# Mutating a minibinder against a bacterial protein

The target is a bacterial pyridoxamine 5'-phosphate oxidase N-terminal domain-containing protein.

Target sequence: MMDLDKAITWASTTHHGVLITLRKDGRPQSSDIAYTVIGGKFCISATATRAKTINLLRDNRAVLHITSSETWSYISFDGIAEITQTAQQPEDSVCKELAKVFTAIQKKQHPNWDEFNQAMINDKRLVIRFVPDRAVGQIN

Starting binder sequence: MKIKGRELFSEEERATFEKQMRAFGLYSYDGSDPEQRQALFNAIYMLDDDDEQALFARFYRAS

Modelled complex:
Amino acid sequence: MMDLDKAITWASTTHHGVLITLRKDGRPQSSDIAYTVIGGKFCISATATRAKTINLLRDNRAVLHITSSETWSYISFDGIAEITQTAQQPEDSVCKELAKVFTAIQKKQHPNWDEFNQAMINDKRLVIRFVPDRAVGQIN
Amino acid sequence: MKIKGRELFSEEERATFEKQMRAFGLYSYDGSDPEQRQALFNAIYMLDDDDEQALFARFYRAS
């Protein structure tokens, strides 16, 4: 068992991981995702219709696994997901959170926020906030 | 949109690529630019459609 705050700090230096969710029959399903850490939560831009989102709405337990092959490091987080509503209108609270996630991952402002907001609404995008409660792994 | 290597992809593939590139902040792309290459890599993981991810990954490798 690894110190959770140390694990989150390490994970906040990168933006790619594998999210593992549970299908209706209990079989695990893995998804490559991009995340950013905000307030200790792993925030993920996703769509309402994808398997990971459907699975989490039914059973909010998840694992987030992050690997750095370059340093022989990895962390696996156990936790639960909070899921927002879909983006409905430009600059609603979900669009604003999606913009924050985008900006943190891309490390720059979007050149056209109107186009961004419309794409988020059209794609039925939302934010999954993965809340870790346990970490195992190694940091080198 | 300025995209090197666009002749390798169909017009429909390029239209899909350019639309999603703009959604994720890339209004031009040159694969030899490390910052643009990283931005495309990040965008692939923000896409939520397997076919689009596969298309972008092939483009990423070809560029």
């Amino acid at each position: 068992m690894m110190d959770l705050d140390k694990a989150i700090t390490w994970a906040s230096t990168t933006h790619h991981g594998v999210l593992i969710t549970l299908r209706k029959d209990g079989r695990p399903q893995s998804s490559d995702i991009a995340y950013t850490v905000i307030g200790g939560k792993f925030c993920i831009s996703a769509t309402a219709t994808r398997a990971k989102t459907i699975n989490l709405l039914r059973d909010n337990r998840a694992v987030l696994h992050i690997t750095s092959s370059e340093t022989w490091s990895y962390i696996s987080f156990d936790g639960i997901a909070e899921i927002t509503q879909t983006a409905q209108q430009p600059e609603d609270s979900v669009c604003k959170e999606l913009a924050k996630v985008f900006t943190a991952i891309q490390k720059k402002q979007h050149p056209n926020w109107d186009e961004f907001n419309q794409a988020m609404i059209n794609d039925k995008r939302l934010v999954i906030r993965f809340v870790p409660d346990r970490a195992v792994g190694q940091i080198n | 949109m300025k995209i090197k290597g666009r002749e390798l992809f169909s017009e429909e593939e390029r239209a899909t690529f350019e639309k999603q590139m703009r959604a994720f902040g890339l209004y031009s792309y040159d694969g030899s630019d490390p910052e643009q290459r990283q931005a495309l890599f990040n965008a692939i993981y923000m896409l939520d459609d397997d076919d689009e991810q596969a298309l972008f990954a092939r483009f990423y490798r070809a560029s």

All structures and binding effects here are computed rather than measured, and may be mistaken.

1. Problem: What does Ala39 to Glu do in the binder's second helix? Solution: Predicted affinity is about the same, so the starting design remains the parent sequence. Glu39 keeps the backbone hydrogen bond to target Gln106, adds packing against Gln106 and Lys108, and forms a salt bridge with the latter, all without evident benefit.

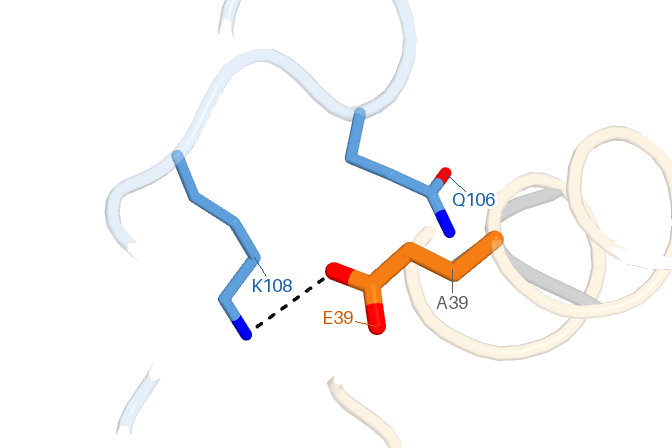
Ala39 to Glu beside target Gln106 and Lys108, with the old side chain gray, the new one orange and target residues blue. The close-ups each come from a single predicted structure, whose polar contacts are dashed; the text follows the consensus of the predictions, so the two can differ.

2. Problem: How does Asp48 to Pro fare, in the loop after the binder's second helix? Solution: It scores below the parent sequence and is dropped. Asp48 hydrogen-bonds to target Thr47 and Arg50, rests against Ala46 and pairs with the charge of Lys52. Proline, which has no polar side chain, only grazes this patch, and binder Tyr45 and Met46 also lose packing.

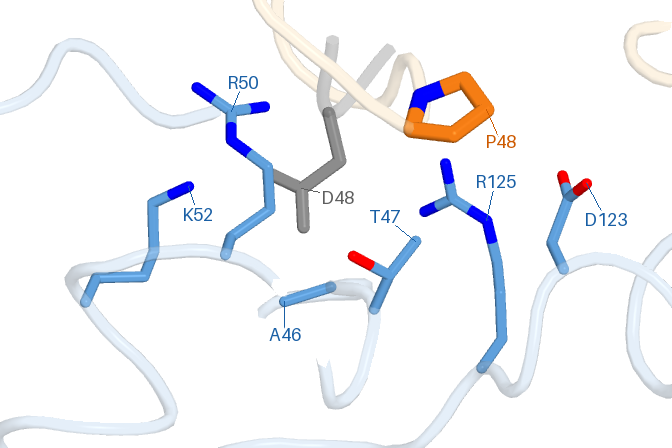
Asp48 to Pro, with target Ala46, Thr47, Arg50 and Lys52.

3. Problem: What follows from Ala43 to Ile in the binder's second helix? Solution: The variant is expected to be a stronger binder and becomes the parent sequence. Either residue only brushes target Gln106, but binder Phe24 gains packing against target Arg125. The larger hydrophobic side chain may help indirectly, by settling its neighbors.

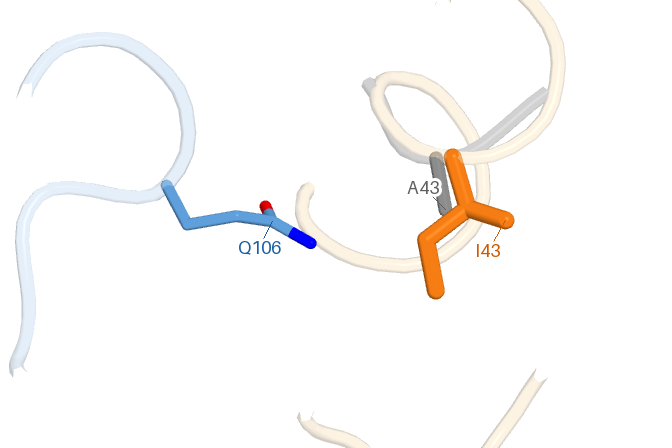
Ala43 to Ile beside target Gln106.

4. Problem: What if the binder takes Phe24 to Val in its first helix and Asn42 to Tyr in its second? Solution: Predicted affinity is far lower, and neither mutation is kept. Phe24 lies against target Phe102, Met120 and Arg125, while binder Asn42 hydrogen-bonds to target His16, Gln106 and the Ile105 backbone. The variant cannot be placed reliably on the target, and this round cannot separate the two mutations.

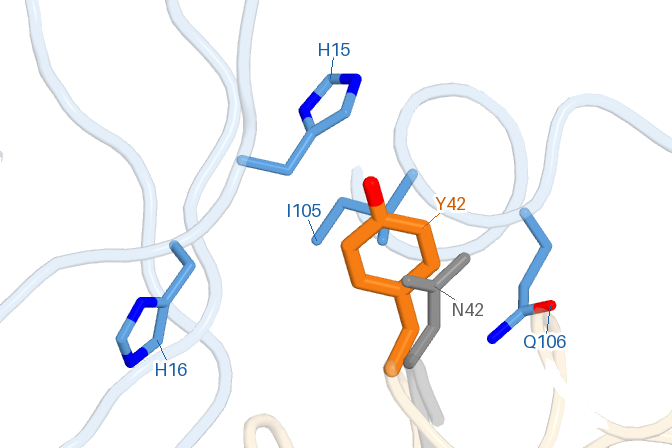
Asn42 to Tyr among target His15, His16, Ile105 and Gln106.

5. Problem: How does the binder respond to Phe24 to Met? Solution: It is expected to be a weaker binder, so Phe24 stays. Methionine still meets target Phe102 but loses Met120, Arg125 and the backbone hydrogen bond to Gln106. Binder Tyr27 also loses its packing against target His110. A flexible chain probably fills this site less well than a broad ring.

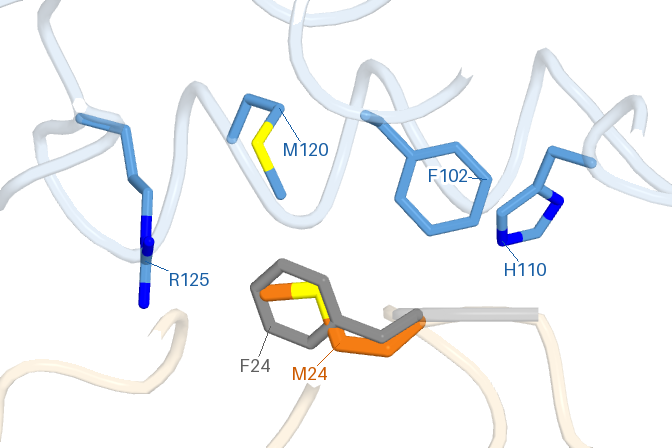
Phe24 to Met, with target Phe102, His110, Met120 and Arg125.

6. Problem: What about Phe24 to Ile at the same binder position? Solution: This scores far below the parent sequence and is discarded. No dependable bound structure emerges, so contacts cannot be compared. Hydrophobicity alone seems insufficient: a short, branched side chain may not span target Phe102, Met120 and Arg125 as the ring does.

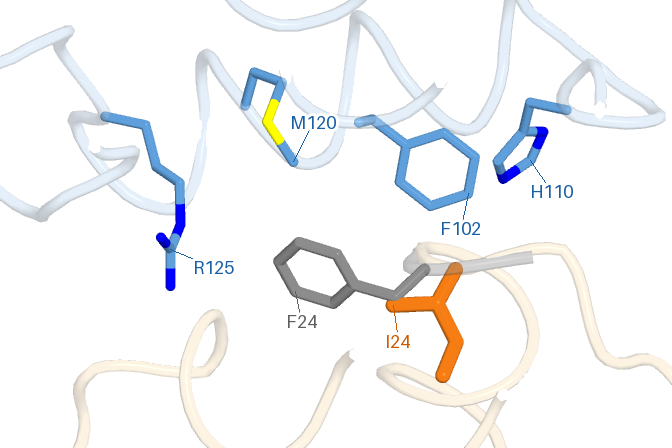
Phe24 to Ile, with target Phe102, His110, Met120 and Arg125.

7. Problem: What comes of Ile43 to Lys in the binder's second helix, with Asp49 to Gly in the following loop? Solution: The variant is expected to be a far weaker binder, and the parent sequence stands. Its placement on the target is uncertain. Removing Asp49's packing and salt bridge with target Arg50 could matter, as could putting a charge at binder position 43, which only skims target Gln106.

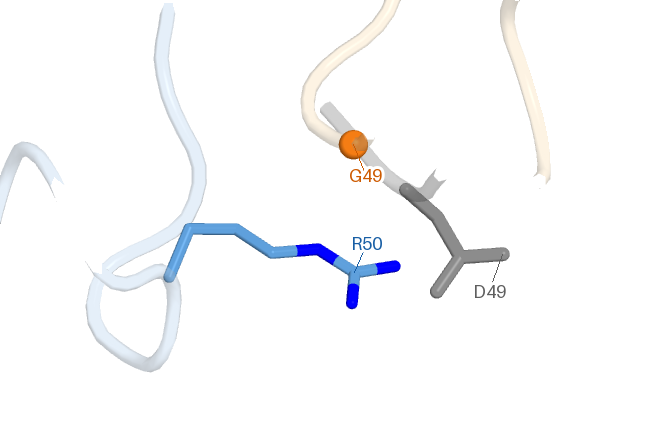
Asp49 to Gly beside target Arg50.

8. Problem: What is the effect of Gln20 to Asn in the binder's first helix? Solution: It scores about level with the parent sequence and is not adopted. The shorter amide gives up a faint contact with target Asp123, while binder Gln53 gains a hydrogen bond to the backbone of target Asp32.

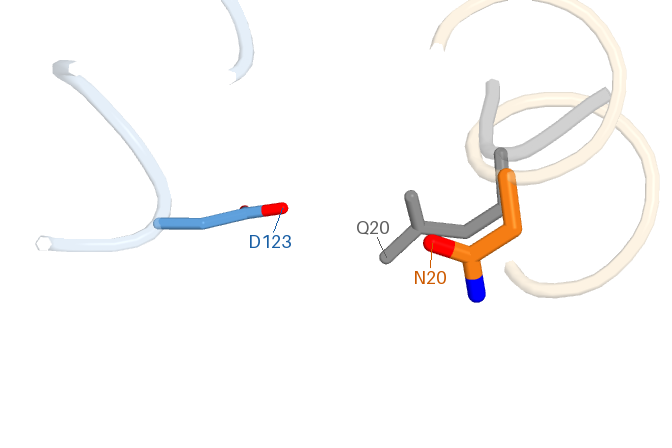
Gln20 to Asn, with target Asp123.

9. Problem: How does Asp48 to Thr fare in the binder's loop? Solution: Predicted affinity is essentially unchanged, and Asp48 stays. Threonine loses the salt bridge to target Lys52 but retains a hydrogen bond to Thr47 and the contacts with Ala46 and Arg50. The negative charge therefore appears dispensable.

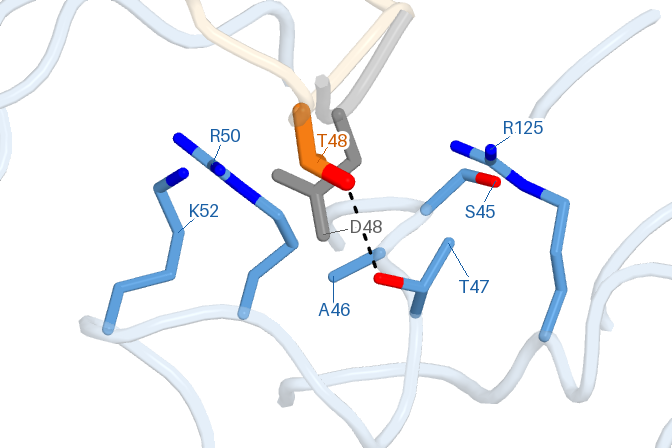
Asp48 to Thr, with target Ala46, Thr47, Arg50 and Lys52.

10. Problem: What does Asp48 to His do in that same loop? Solution: It scores below the parent sequence and is set aside. Histidine reaches target Ile33 and hydrogen-bonds to Lys52 and the Ser45 backbone, but loses Thr47. Taken with the proline and threonine rounds, this suggests that a compact side chain bonding to target Thr47 matters more than extra contacts.

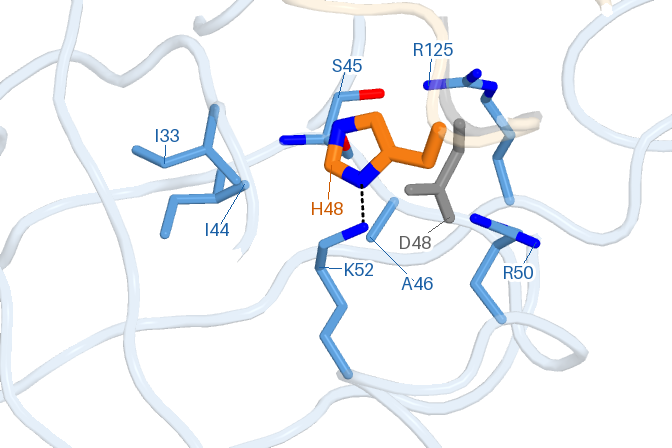
Asp48 to His among target Ile33, Ser45, Ala46, Arg50 and Lys52.

11. Problem: What happens with Gln20 to Tyr and Asn42 to Tyr, in the binder's first and second helices? Solution: Predicted affinity is lower, so both are dropped. Position 20 still only grazes target Asp123. Binder Tyr42 leans on target His15 and Ile105 but lacks asparagine's hydrogen bonds, and binder Phe24 and Met46 lose contacts too. Position 42 is the likelier cause, though it is not tested alone.

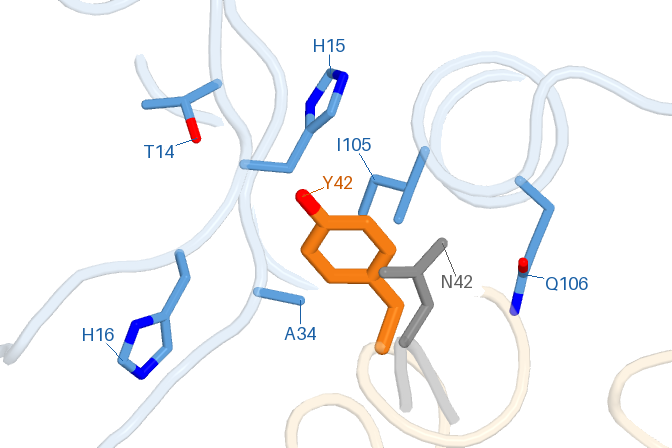
Asn42 to Tyr, with target His15, His16, Ile105 and Gln106.

12. Problem: What comes of Asp33 to Asn in a binder loop, with Asp50 to Pro in the third helix? Solution: The pair scores above the parent sequence and is carried forward. Neither aspartate has a steady target contact in that parent. Asn33 has none either, and Pro50 only brushes target Arg50, so contacts do not explain the gain. Proline may steady the start of its helix, but neither mutation can be credited alone.

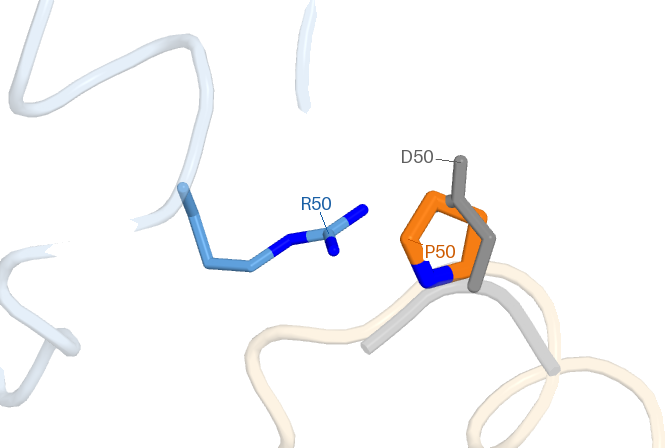
Asp50 to Pro beside target Arg50.

13. Problem: How does Phe59 to Leu fare in the binder's third helix? Solution: Predicted affinity is higher, and the mutation joins the parent sequence. Neither residue makes lasting contact with the target, so the cause is unclear and may lie in the binder's own packing.

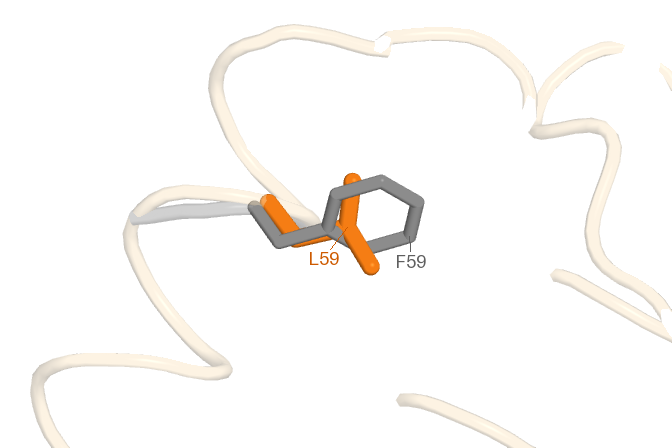
Phe59 to Leu, with no target residue near enough to draw.

14. Problem: What if the binder combines Ile43 to Tyr in its second helix with Asp48 to Gly in the next loop? Solution: The variant scores far below the parent sequence and is discarded. Position 43 still only skims target Gln106, while glycine loses the bonds to target Thr47, Arg50 and Lys52. Binder Lys19, Phe24 and Tyr27 also lose contacts, although Glu52 gains a salt bridge to target Arg50. Losing the loop's anchor is a plausible cause, but the bulky tyrosine may contribute.

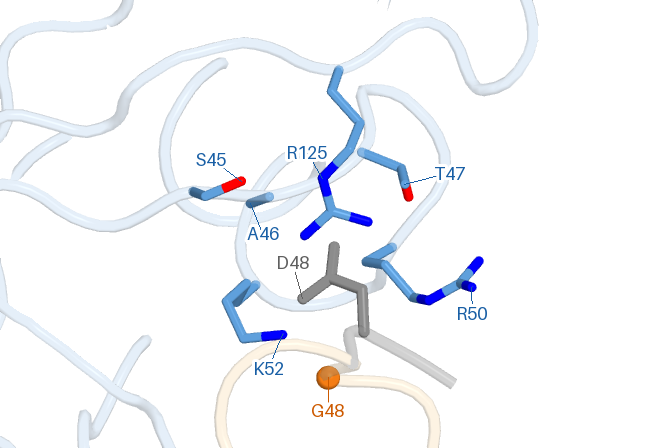
Asp48 to Gly, with target Ala46, Thr47, Arg50 and Lys52.

15. Problem: What does Gly25 to Leu do, just after the binder's first helix? Solution: The variant is expected to be a much weaker binder, so glycine stays. The Gly25 backbone hydrogen-bonds to target His110, whereas the leucine variant has no trustworthy bound arrangement. This turn may need a backbone shape that favors glycine, or lack room for a side chain.

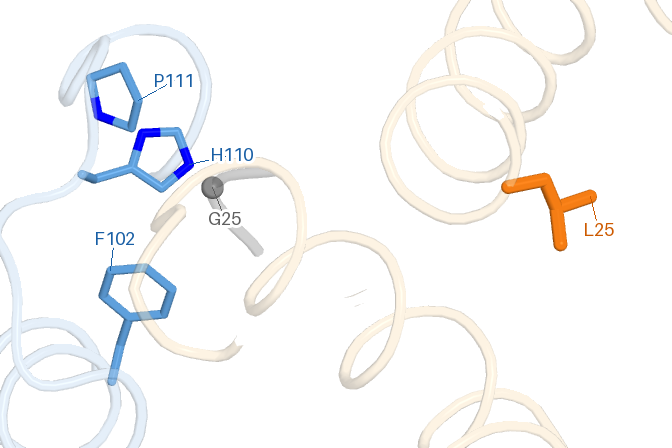
Gly25 to Leu, laid onto the parent's pose, with target Phe102, His110 and Pro111.

16. Problem: What follows from Arg22 to Thr in the binder's first helix? Solution: Predicted affinity is lower, and Arg22 is retained. The backbone hydrogen bond to target His110 survives, but the salt bridge to Glu115 becomes a hydrogen bond. Packing is also lost between binder Phe24 and target Arg125, and between binder Tyr27 and target Glu115. Arginine's reach and charge probably suit this acidic partner better.

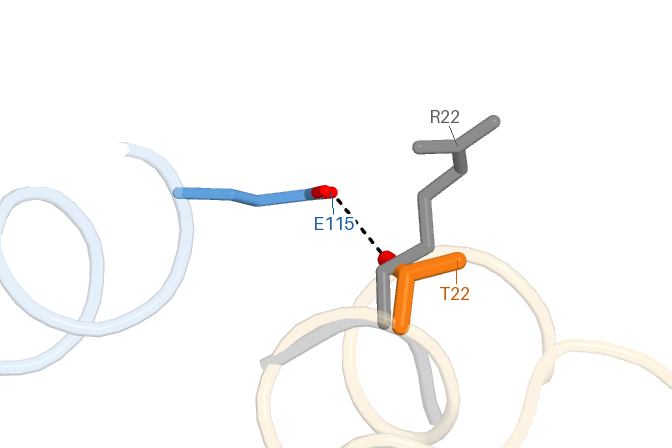
Arg22 to Thr beside target Glu115.

The best design carries Asp33 to Asn, Ala43 to Ile, Asp50 to Pro and Phe59 to Leu. It scores far above the starting binder, and its interface is modelled with confidence.

Final binder sequence: MKIKGRELFSEEERATFEKQMRAFGLYSYDGSNPEQRQALFNIIYMLDDPDEQALFARLYRAS

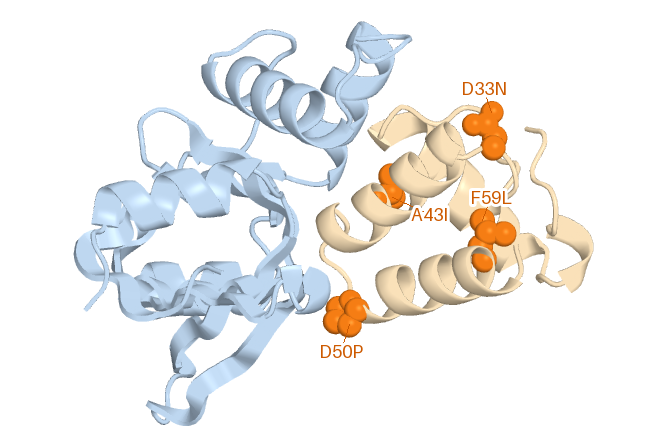
The final complex, with the target pale blue, the binder pale orange and side chains that differ from the start as orange spheres.

Against this target, the predictions favor an aromatic ring at binder position 24, spanning target Phe102, Met120 and Arg125. Nearby, they favor glycine at binder position 25 and a long, positive side chain at 22, facing target Glu115. Binder position 48 suits a compact polar residue, Asp or Thr, that bonds to target Thr47. Paired mutations suggest, less firmly, keeping the binder's hydrogen-bonding Asn42 and acidic Asp49. Binder Tyr27, Phe41, Tyr45 and Met46 also carry the modelled interface, though none is varied.

The favorable mutations lie at the edge of the interface or away from it: binder Ile43, Leu59, and Asn33 together with Pro50. The predictions argue against Met or Ile at binder position 24, Leu at 25, Thr at 22 and Pro or His at 48, and probably against Tyr at 42 and Gly at 48.